# Tuning a nanobody against a Geobacillus Mrr domain protein

The target is a restriction endonuclease type IV Mrr domain-containing protein from Geobacillus.

Target sequence: MEFEQLVYLYLKSTGWQPIKTPEAKDGGVDIVVTNKADGLKIAVQVKHYYRSKSQVTVKDIRELDSAKKNHGCIGTWFITSGTFTNAALVEADMRKMRTSDITYVETKILPWREHQARKHQKSHS

Starting nanobody, numbered sequentially along the chain: QVQLVESGGGSVQAGGSLRLSCVASGDTSILQTMGWFRQAPGKEREGVAALNRRTGYTYYADSVKGRFTVSLDNAKNTVYLQMNSLKPEDTALYYCAAAVDTPRFWRYAGDWDYWGQGTQVTVSA

Structure prediction before any mutation:
């Protein structure tokens, strides 16, 4: 919940127009975004594996790819605070899925959150 | 924090070959995808070739398949574009690009994080 909410707010602030899905009966899609630049709907799965030995697997990649049509999406994007197995990365490449791991979180999402926190602090001081 | 510098552009007669190089410097460990775009006068910037550093997968525009080869030397943080059988239509400003994740559509410039200044390739009839 905390990590998924962080990703949602990041996507909203950075122009992706995110909509949270209801607790999915099909599984596999947490957020649907619309890229303003190309208008494509993208099914986003979020997995919080920070400090976990668990990795995103080929099964997880296949589940997201299979679920995208149920949400009217052509594109897919898997975001994790952990890592992907090598097999998962190969599978995602073959399916043209965007994959963002802990490196993306640390270089894009966390710096954005820090900037938002500084802006909030300035507006209340 | 990451700089990309292209080299190897120039003028060549149709049927000739050129090899472009792009050296990445700075915090290069965050780079997961590298590739080449080009822009001809009066046209939009278009993806030419890309390489996923984690999987080794390569991608090519249909117009260059069989003629161009993208490759990577991880020890030198250098991505290459070998361009063979050059045609006048290949004349363009060629840009190196890199991303901290795996873009969903490698040809879409908007998902790439870092850009070089470009190197001119001119192919005369």
């Amino acid at each position: 919940m905390e990590f998924e909410q962080l990703v949602y707010l990041y996507l909203k602030s950075t122009g992706w127009q995110p909509i949270k899905t209801p607790e999915a009966k099909d599984g596999g899609v947490d957020i649907v975004v619309t890229n303003k630049a190309d208008g494509l709907k993208i099914a986003v799965q979020v997995k919080h594996y920070y400090r976990s030995k668990s990795q995103v697997t080929v099964k997880d990649i296949r589940e997201l790819d299979s679920a995208k049509k149920n949400h009217g999406c052509i594109g897919t994007w898997f975001i994790t605070s952990g890592t992907f197995t090598n097999a998962a990365l190969v599978e995602a490449d073959m399916r043209k899925m965007r994959t963002s791991d802990i490196t993306y979180v640390e270089t894009k999402i966390l710096p954005w959150r820090e900037h938002q926190a500084r802006k909030h602090q300035k507006s209340h001081s | 924090q990451v700089q990309l510098v292209e080299s190897g552009g120039g003028s060549v007669q149709a049927g000739g070959s050129l090899r472009l190089s792009c050296v990445a410097s700075g915090d290069t460990s965050i780079l997961q995808t590298m590739g080449w775009f080009r822009q001809a006068p009066g046209k939009e910037r278009e993806g030419v070739a890309a390489l996923n550093r984690r999987t080794g997968y390569t991608y090519y525009a249909d117009s260059v398949k069989g003629r161009f080869t993208v490759s990577l030397d991880n020890a030198k943080n250098t991505v290459y574009l070998q361009m063979n059988s050059l045609k006048p239509e290949d004349t363009a400003l060629y840009y190196c690009a890199a991303a901290v994740d795996t873009p969903r559509f490698w040809r879409y410039a908007g998902d790439w994080d870092y850009w070089g200044q470009g190197t001119q390739v001119t192919v005369s009839a």

All structures and binding outcomes here are computed predictions, not measurements.

## D101L

Problem: Determine whether predicted binding rises after D101L in the binder's CDR3.

Solution: No, it falls sharply. Binder Asp101 forms a salt bridge with target Arg98, hydrogen-bonds to target Ser100 and rests against target Tyr104. Leucine can form neither polar link, which may be why the variant has no reliable placement on the target. The starting design remains the running best.

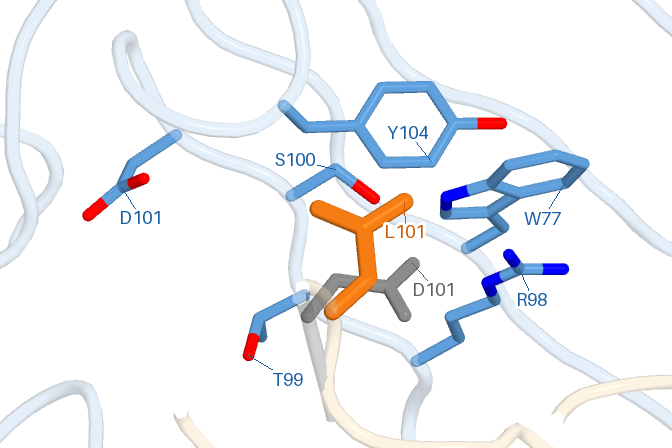
D101L overlaid on the earlier pose near target Arg98, Ser100 and Tyr104, with the old side chain gray, the new one orange and target residues blue. In every panel, a dashed line is a polar contact in that particular model; the text follows the consensus of the predictions, so the two can differ.

## D101N/Y108F

Problem: Does D101N/Y108F in CDR3 bring stronger predicted binding than the running best?

Solution: No, predicted binding weakens greatly, and the bound arrangement becomes uncertain. Asparagine keeps aspartate's shape but lacks the charge that pairs with target Arg98. Phenylalanine removes the hydroxyl from binder Tyr108, which lies against target Ala37. The lost charge is a plausible cause, but the mutations are not tested separately.

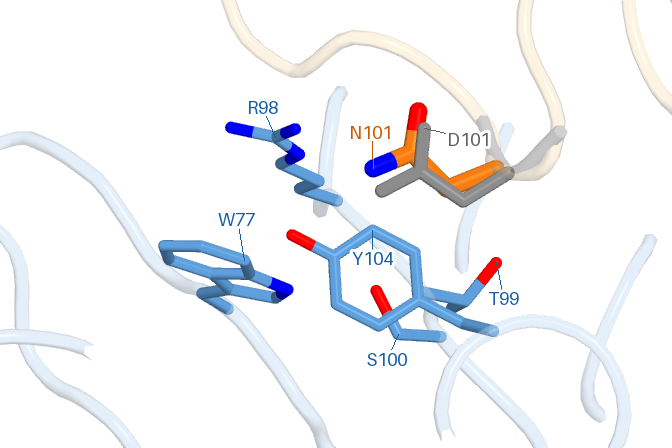
D101N beside target Arg98, Ser100 and Tyr104.

## M34L/R107E

Problem: Might the M34L/R107E variant be expected to bind more poorly?

Solution: No; it should bind better, and it becomes the running best. Neither binder position 34 in CDR1 nor 107 in CDR3 touches the target consistently, before or after. The contacts do not explain the gain, which could come from the hydrophobic swap, the charge reversal or both.

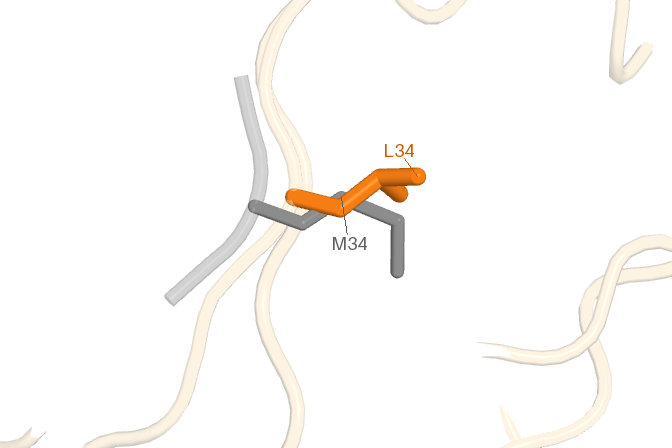
M34L, with no target residue near enough to draw.

## R54K/D101E/Y108L

Problem: Could you say whether R54K/D101E/Y108L is favourable for predicted binding?

Solution: It is strongly unfavourable. In CDR2, lysine keeps binder Arg54's contact with target Leu89 but loses its salt bridge to the target's Asp101 and its hydrogen bond to target Thr99. Binder Glu101 still reaches target Arg98 and Ser100, while binder Leu108 lets go of target Ala37. New packing between binder Tyr59 and target Asp93 apparently cannot compensate.

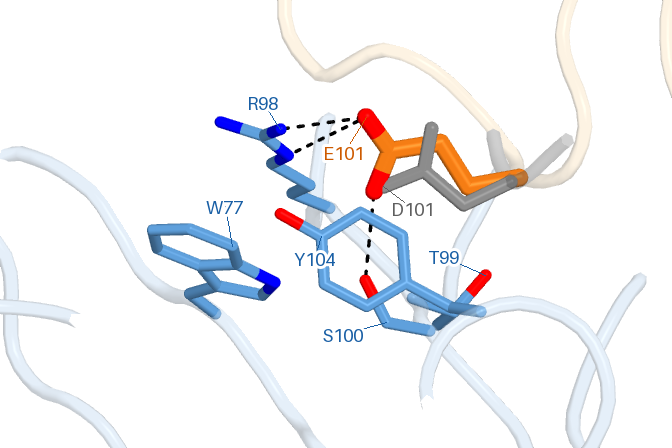
D101E in the triple variant, near target Arg98, Ser100 and Tyr104.

## D101E

Problem: Determine whether predicted binding rises after D101E alone.

Solution: No, it falls steeply. Glutamate preserves the links to target Arg98, Ser100 and Tyr104, but other contacts vanish: binder Asp111's salt bridge to target Arg98, binder Arg54's hydrogen bond to target Thr99 and binder Tyr108's contact with target Ala37. The extra methylene may push the surrounding interface out of register, suggesting that length matters here even when charge is kept.

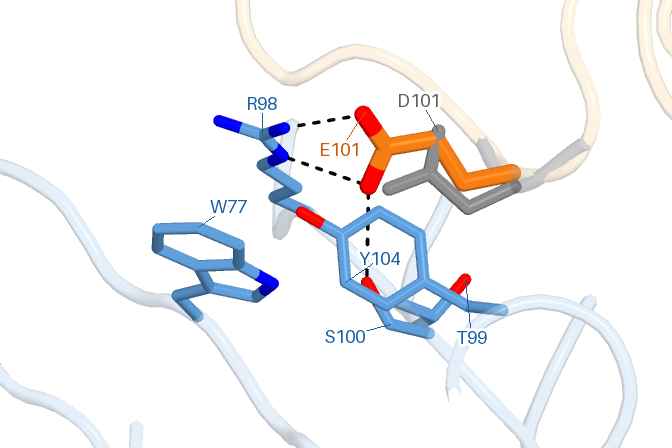
D101E alone, near target Trp77, Arg98, Ser100 and Tyr104.

## Y57D/P103V/Y108F

Problem: Does Y57D/P103V/Y108F strengthen modelled binding over the running best?

Solution: No, modelled binding is far weaker, and no dependable complex emerges. In the running best, binder Tyr57 in CDR2 covers target Val90 and Asp93, binder Pro103 grazes target Arg98, and binder Tyr108 meets target Ala37. Aspartate at 57 would remove the ring and put like charges together, though the other mutations may contribute.

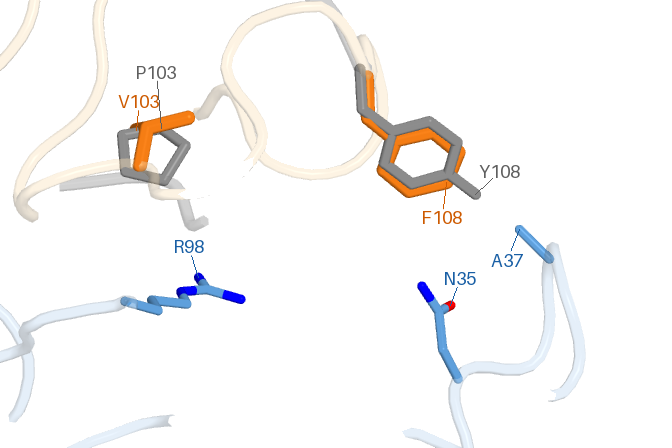
Y108F and P103V overlaid on the earlier pose, near target Asn35, Ala37 and Arg98.

## R104E

Problem: Might R104E in CDR3 be expected to bind more poorly?

Solution: Yes, much poorer binding is expected. Binder Arg104 lies against target Gly75 and Arg98, whereas the glutamate variant cannot be placed with confidence. An acid might seem a natural partner for target Arg98, so the contacts leave this result unexplained.

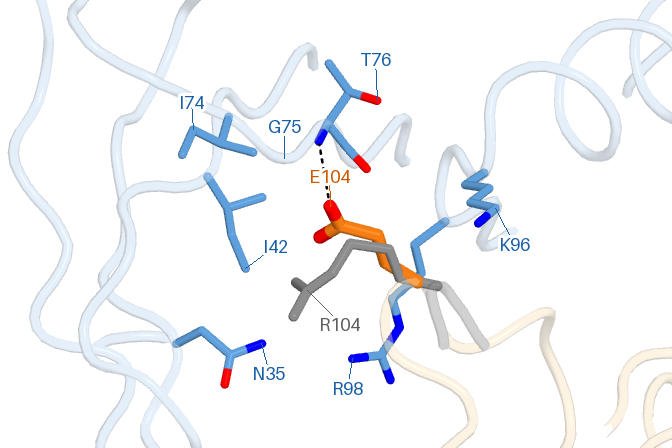
R104E near target Gly75, Lys96 and Arg98.

## I30S

Problem: Would you call I30S in CDR1 favourable for predicted binding?

Solution: No, it is unfavourable. Binder Ile30 sits against Thr103 and Thr107 on a target helix, and serine only brushes them. The binder's Arg54 and Tyr108 also lose their respective contacts with target Thr99 and Ala37. Serine probably offers too little nonpolar surface to cover the threonines.

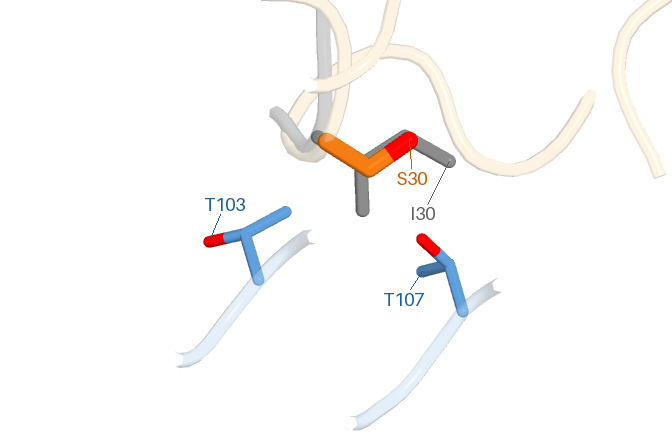
I30S opposite target Thr103 and Thr107.

## V100P/D101Q

Problem: Determine whether computed binding rises after V100P/D101Q in CDR3.

Solution: No, it drops a long way, leaving the binder's position in doubt. Binder Val100 normally nestles against target Tyr104 and Lys108. Proline restricts the backbone, while glutamine at 101 is both longer than aspartate and unable to form its salt bridge with target Arg98. Either could disturb the loop.

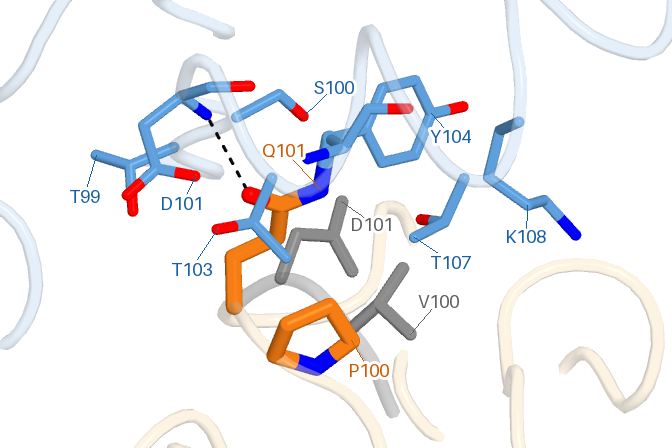
V100P and D101Q near target Ser100, Tyr104 and Lys108.

## Y57E/F105E

Problem: Does Y57E/F105E give stronger predicted binding than the running best?

Solution: No, predicted binding weakens severely, with no trustworthy docking. Binder Phe105 in CDR3 has no persistent target contact in the running best, but binder Tyr57 leans on target Val90 and Asp93. An acid at 57 may again be repelled by that aspartate, although losing the CDR3 ring could also matter.

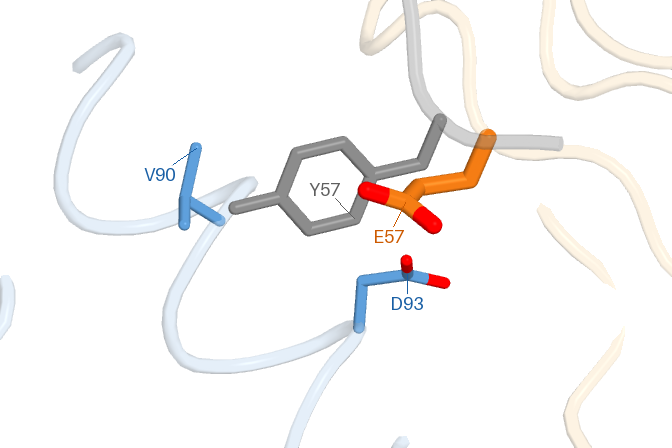
Y57E beside target Val90 and Asp93.

## I30K

Problem: Might the I30K variant be expected to bind more poorly?

Solution: No; predicted binding is similar, and the running best keeps Ile30. Lysine gives up target Thr103 but stays against target Thr107, which binder Val100 now also reaches. Binder Arg54 loses its hydrogen bond to target Thr99. Lysine's long carbon stem may stand in for isoleucine in a way serine cannot.

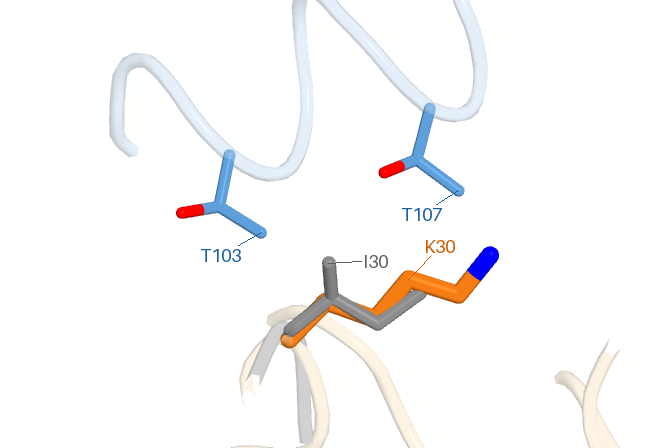
I30K opposite target Thr103 and Thr107.

## T102S/P103L/Y108R

Problem: Could you say whether T102S/P103L/Y108R in CDR3 favours predicted binding?

Solution: Yes, it is favourable, and it becomes the running best. Binder Arg108 trades tyrosine's contact with target Ala37 for a salt bridge to Asp38 in a target loop. Binder Ser102 keeps the backbone hydrogen bond to target Thr99, though threonine's additional bond disappears, as does binder Arg54's bond to that residue. Binder Leu103, like proline, only grazes target Arg98, while binder Arg104 newly contacts target Lys96 and bonds to its backbone. The new charge pair is an attractive explanation, but no mutation is isolated.

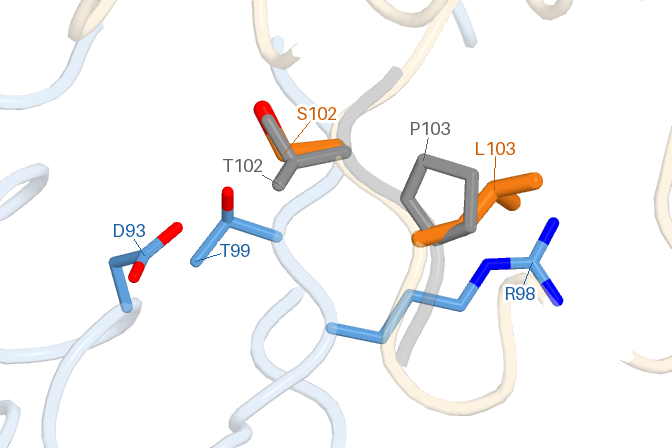
T102S and P103L near target Asp93, Arg98 and Thr99.

## T55N/Y57I/D111V

Problem: Determine whether predicted binding rises after T55N/Y57I/D111V.

Solution: No, it falls heavily. In CDR2, Asn55 hydrogen-bonds to target Asp93 but abandons threonine's packing against target Leu89 and Val90, and binder Ile57 loses tyrosine's contact with target Asp93. In CDR3, Val111 settles against target Trp16, which aspartate only skimmed. Reduced coverage of the target helix plausibly outweighs that gain.

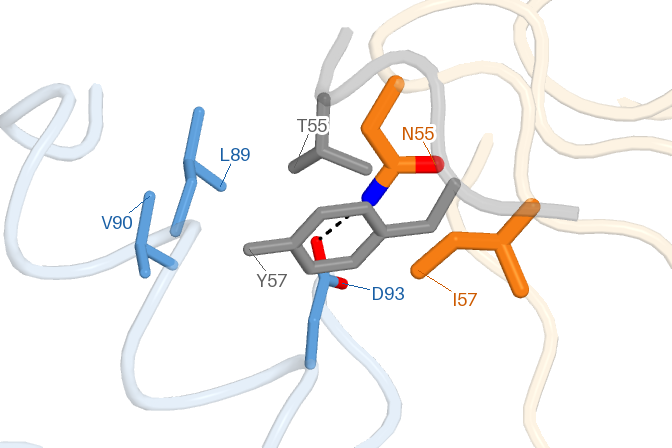
T55N and Y57I facing target Leu89, Val90 and Asp93.

## R104G

Problem: Does R104G bring stronger modelled binding than the running best?

Solution: Yes, stronger binding is predicted, and the mutation is carried forward. Glycine gives up arginine's hydrogen bond to the backbone of target Lys96 and only lightly touches target Lys96, Met97 and Arg98. However, binder Phe105 now fits against target Gly75 and Lys96, and binder Arg108 against target Asn35. A small, flexible residue may let its neighbours settle closer. This also suggests that R104E suffers from adding glutamate rather than from losing arginine.

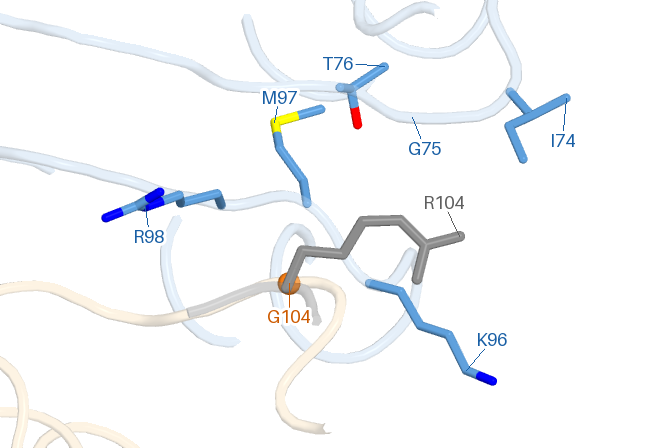
R104G near target Gly75, Lys96, Met97 and Arg98.

## R54S/Y59F/D101S

Problem: Might R54S/Y59F/D101S be expected to bind more poorly?

Solution: Yes, poorer binding is expected, so the running best stands. Binder positions 54 and 32 both lose their polar links to the target's Asp101. Binder Phe59 touches target Asp93 but lacks tyrosine's hydrogen-bonding hydroxyl. Binder Ser101 still bonds to target Ser100 while losing target Arg98 and Tyr104. An added hydrogen bond from binder Ser102 to target Thr99 seems too little to offset these losses.

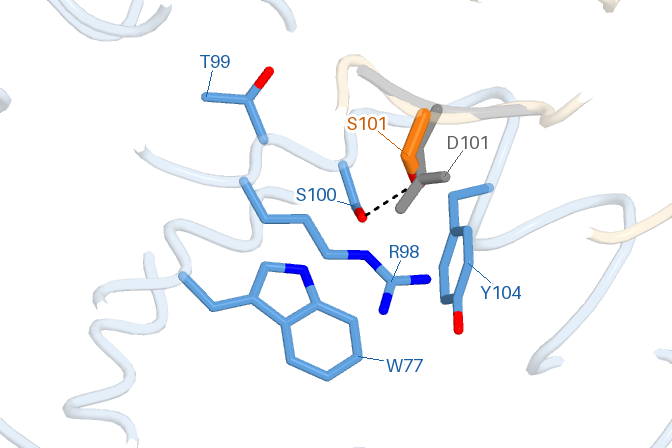
D101S beside target Arg98, Ser100 and Tyr104.

## M34L/T102S/P103L/R104G/R107E/Y108R

The best design overall carries these mutations and is predicted to bind far better than the start, with a confidently modelled interface.

Final sequence: QVQLVESGGGSVQAGGSLRLSCVASGDTSILQTLGWFRQAPGKEREGVAALNRRTGYTYYADSVKGRFTVSLDNAKNTVYLQMNSLKPEDTALYYCAAAVDSLGFWERAGDWDYWGQGTQVTVSA

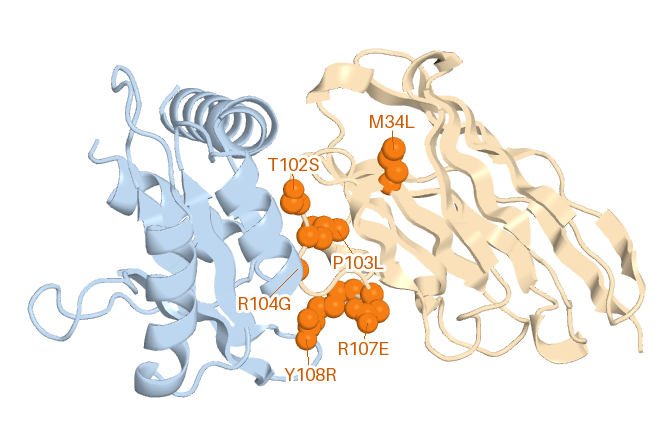
The final complex, with the target pale blue, the binder pale orange and side chains that differ from the start as orange spheres.

## What this target wants from a binder

The predictions favour a CDR3 anchored on the target strand from Arg98 to Ser100, with a short acid at binder position 101 and a backbone hydrogen bond from 102. Every variant replacing binder Asp101 fares worse, even with glutamate. Further along the binder, they favour glycine at 104 beside Phe105 and, as part of a combined change, arginine at 108 facing target Asp38. Binder Asp111 and Asp113 pair with target Arg98 and Lys108 respectively, and binder Val100 supplies nonpolar contact with target Tyr104.

In CDR2, the favoured designs keep Arg54 opposite the target's Asp101, Thr55 and aromatic Tyr57 against the helix around target Val90, and hydrogen-bond donors at 52, 55 and 59 around target Asp93. In CDR1, they keep Gln32 and a side chain at 30 large enough to cover target Thr107.

The predictions argue against serine at binder position 30 and glutamate at 101 or 104. Replacing binder Arg54 or Tyr57 also looks risky, although that evidence comes only from combined mutations.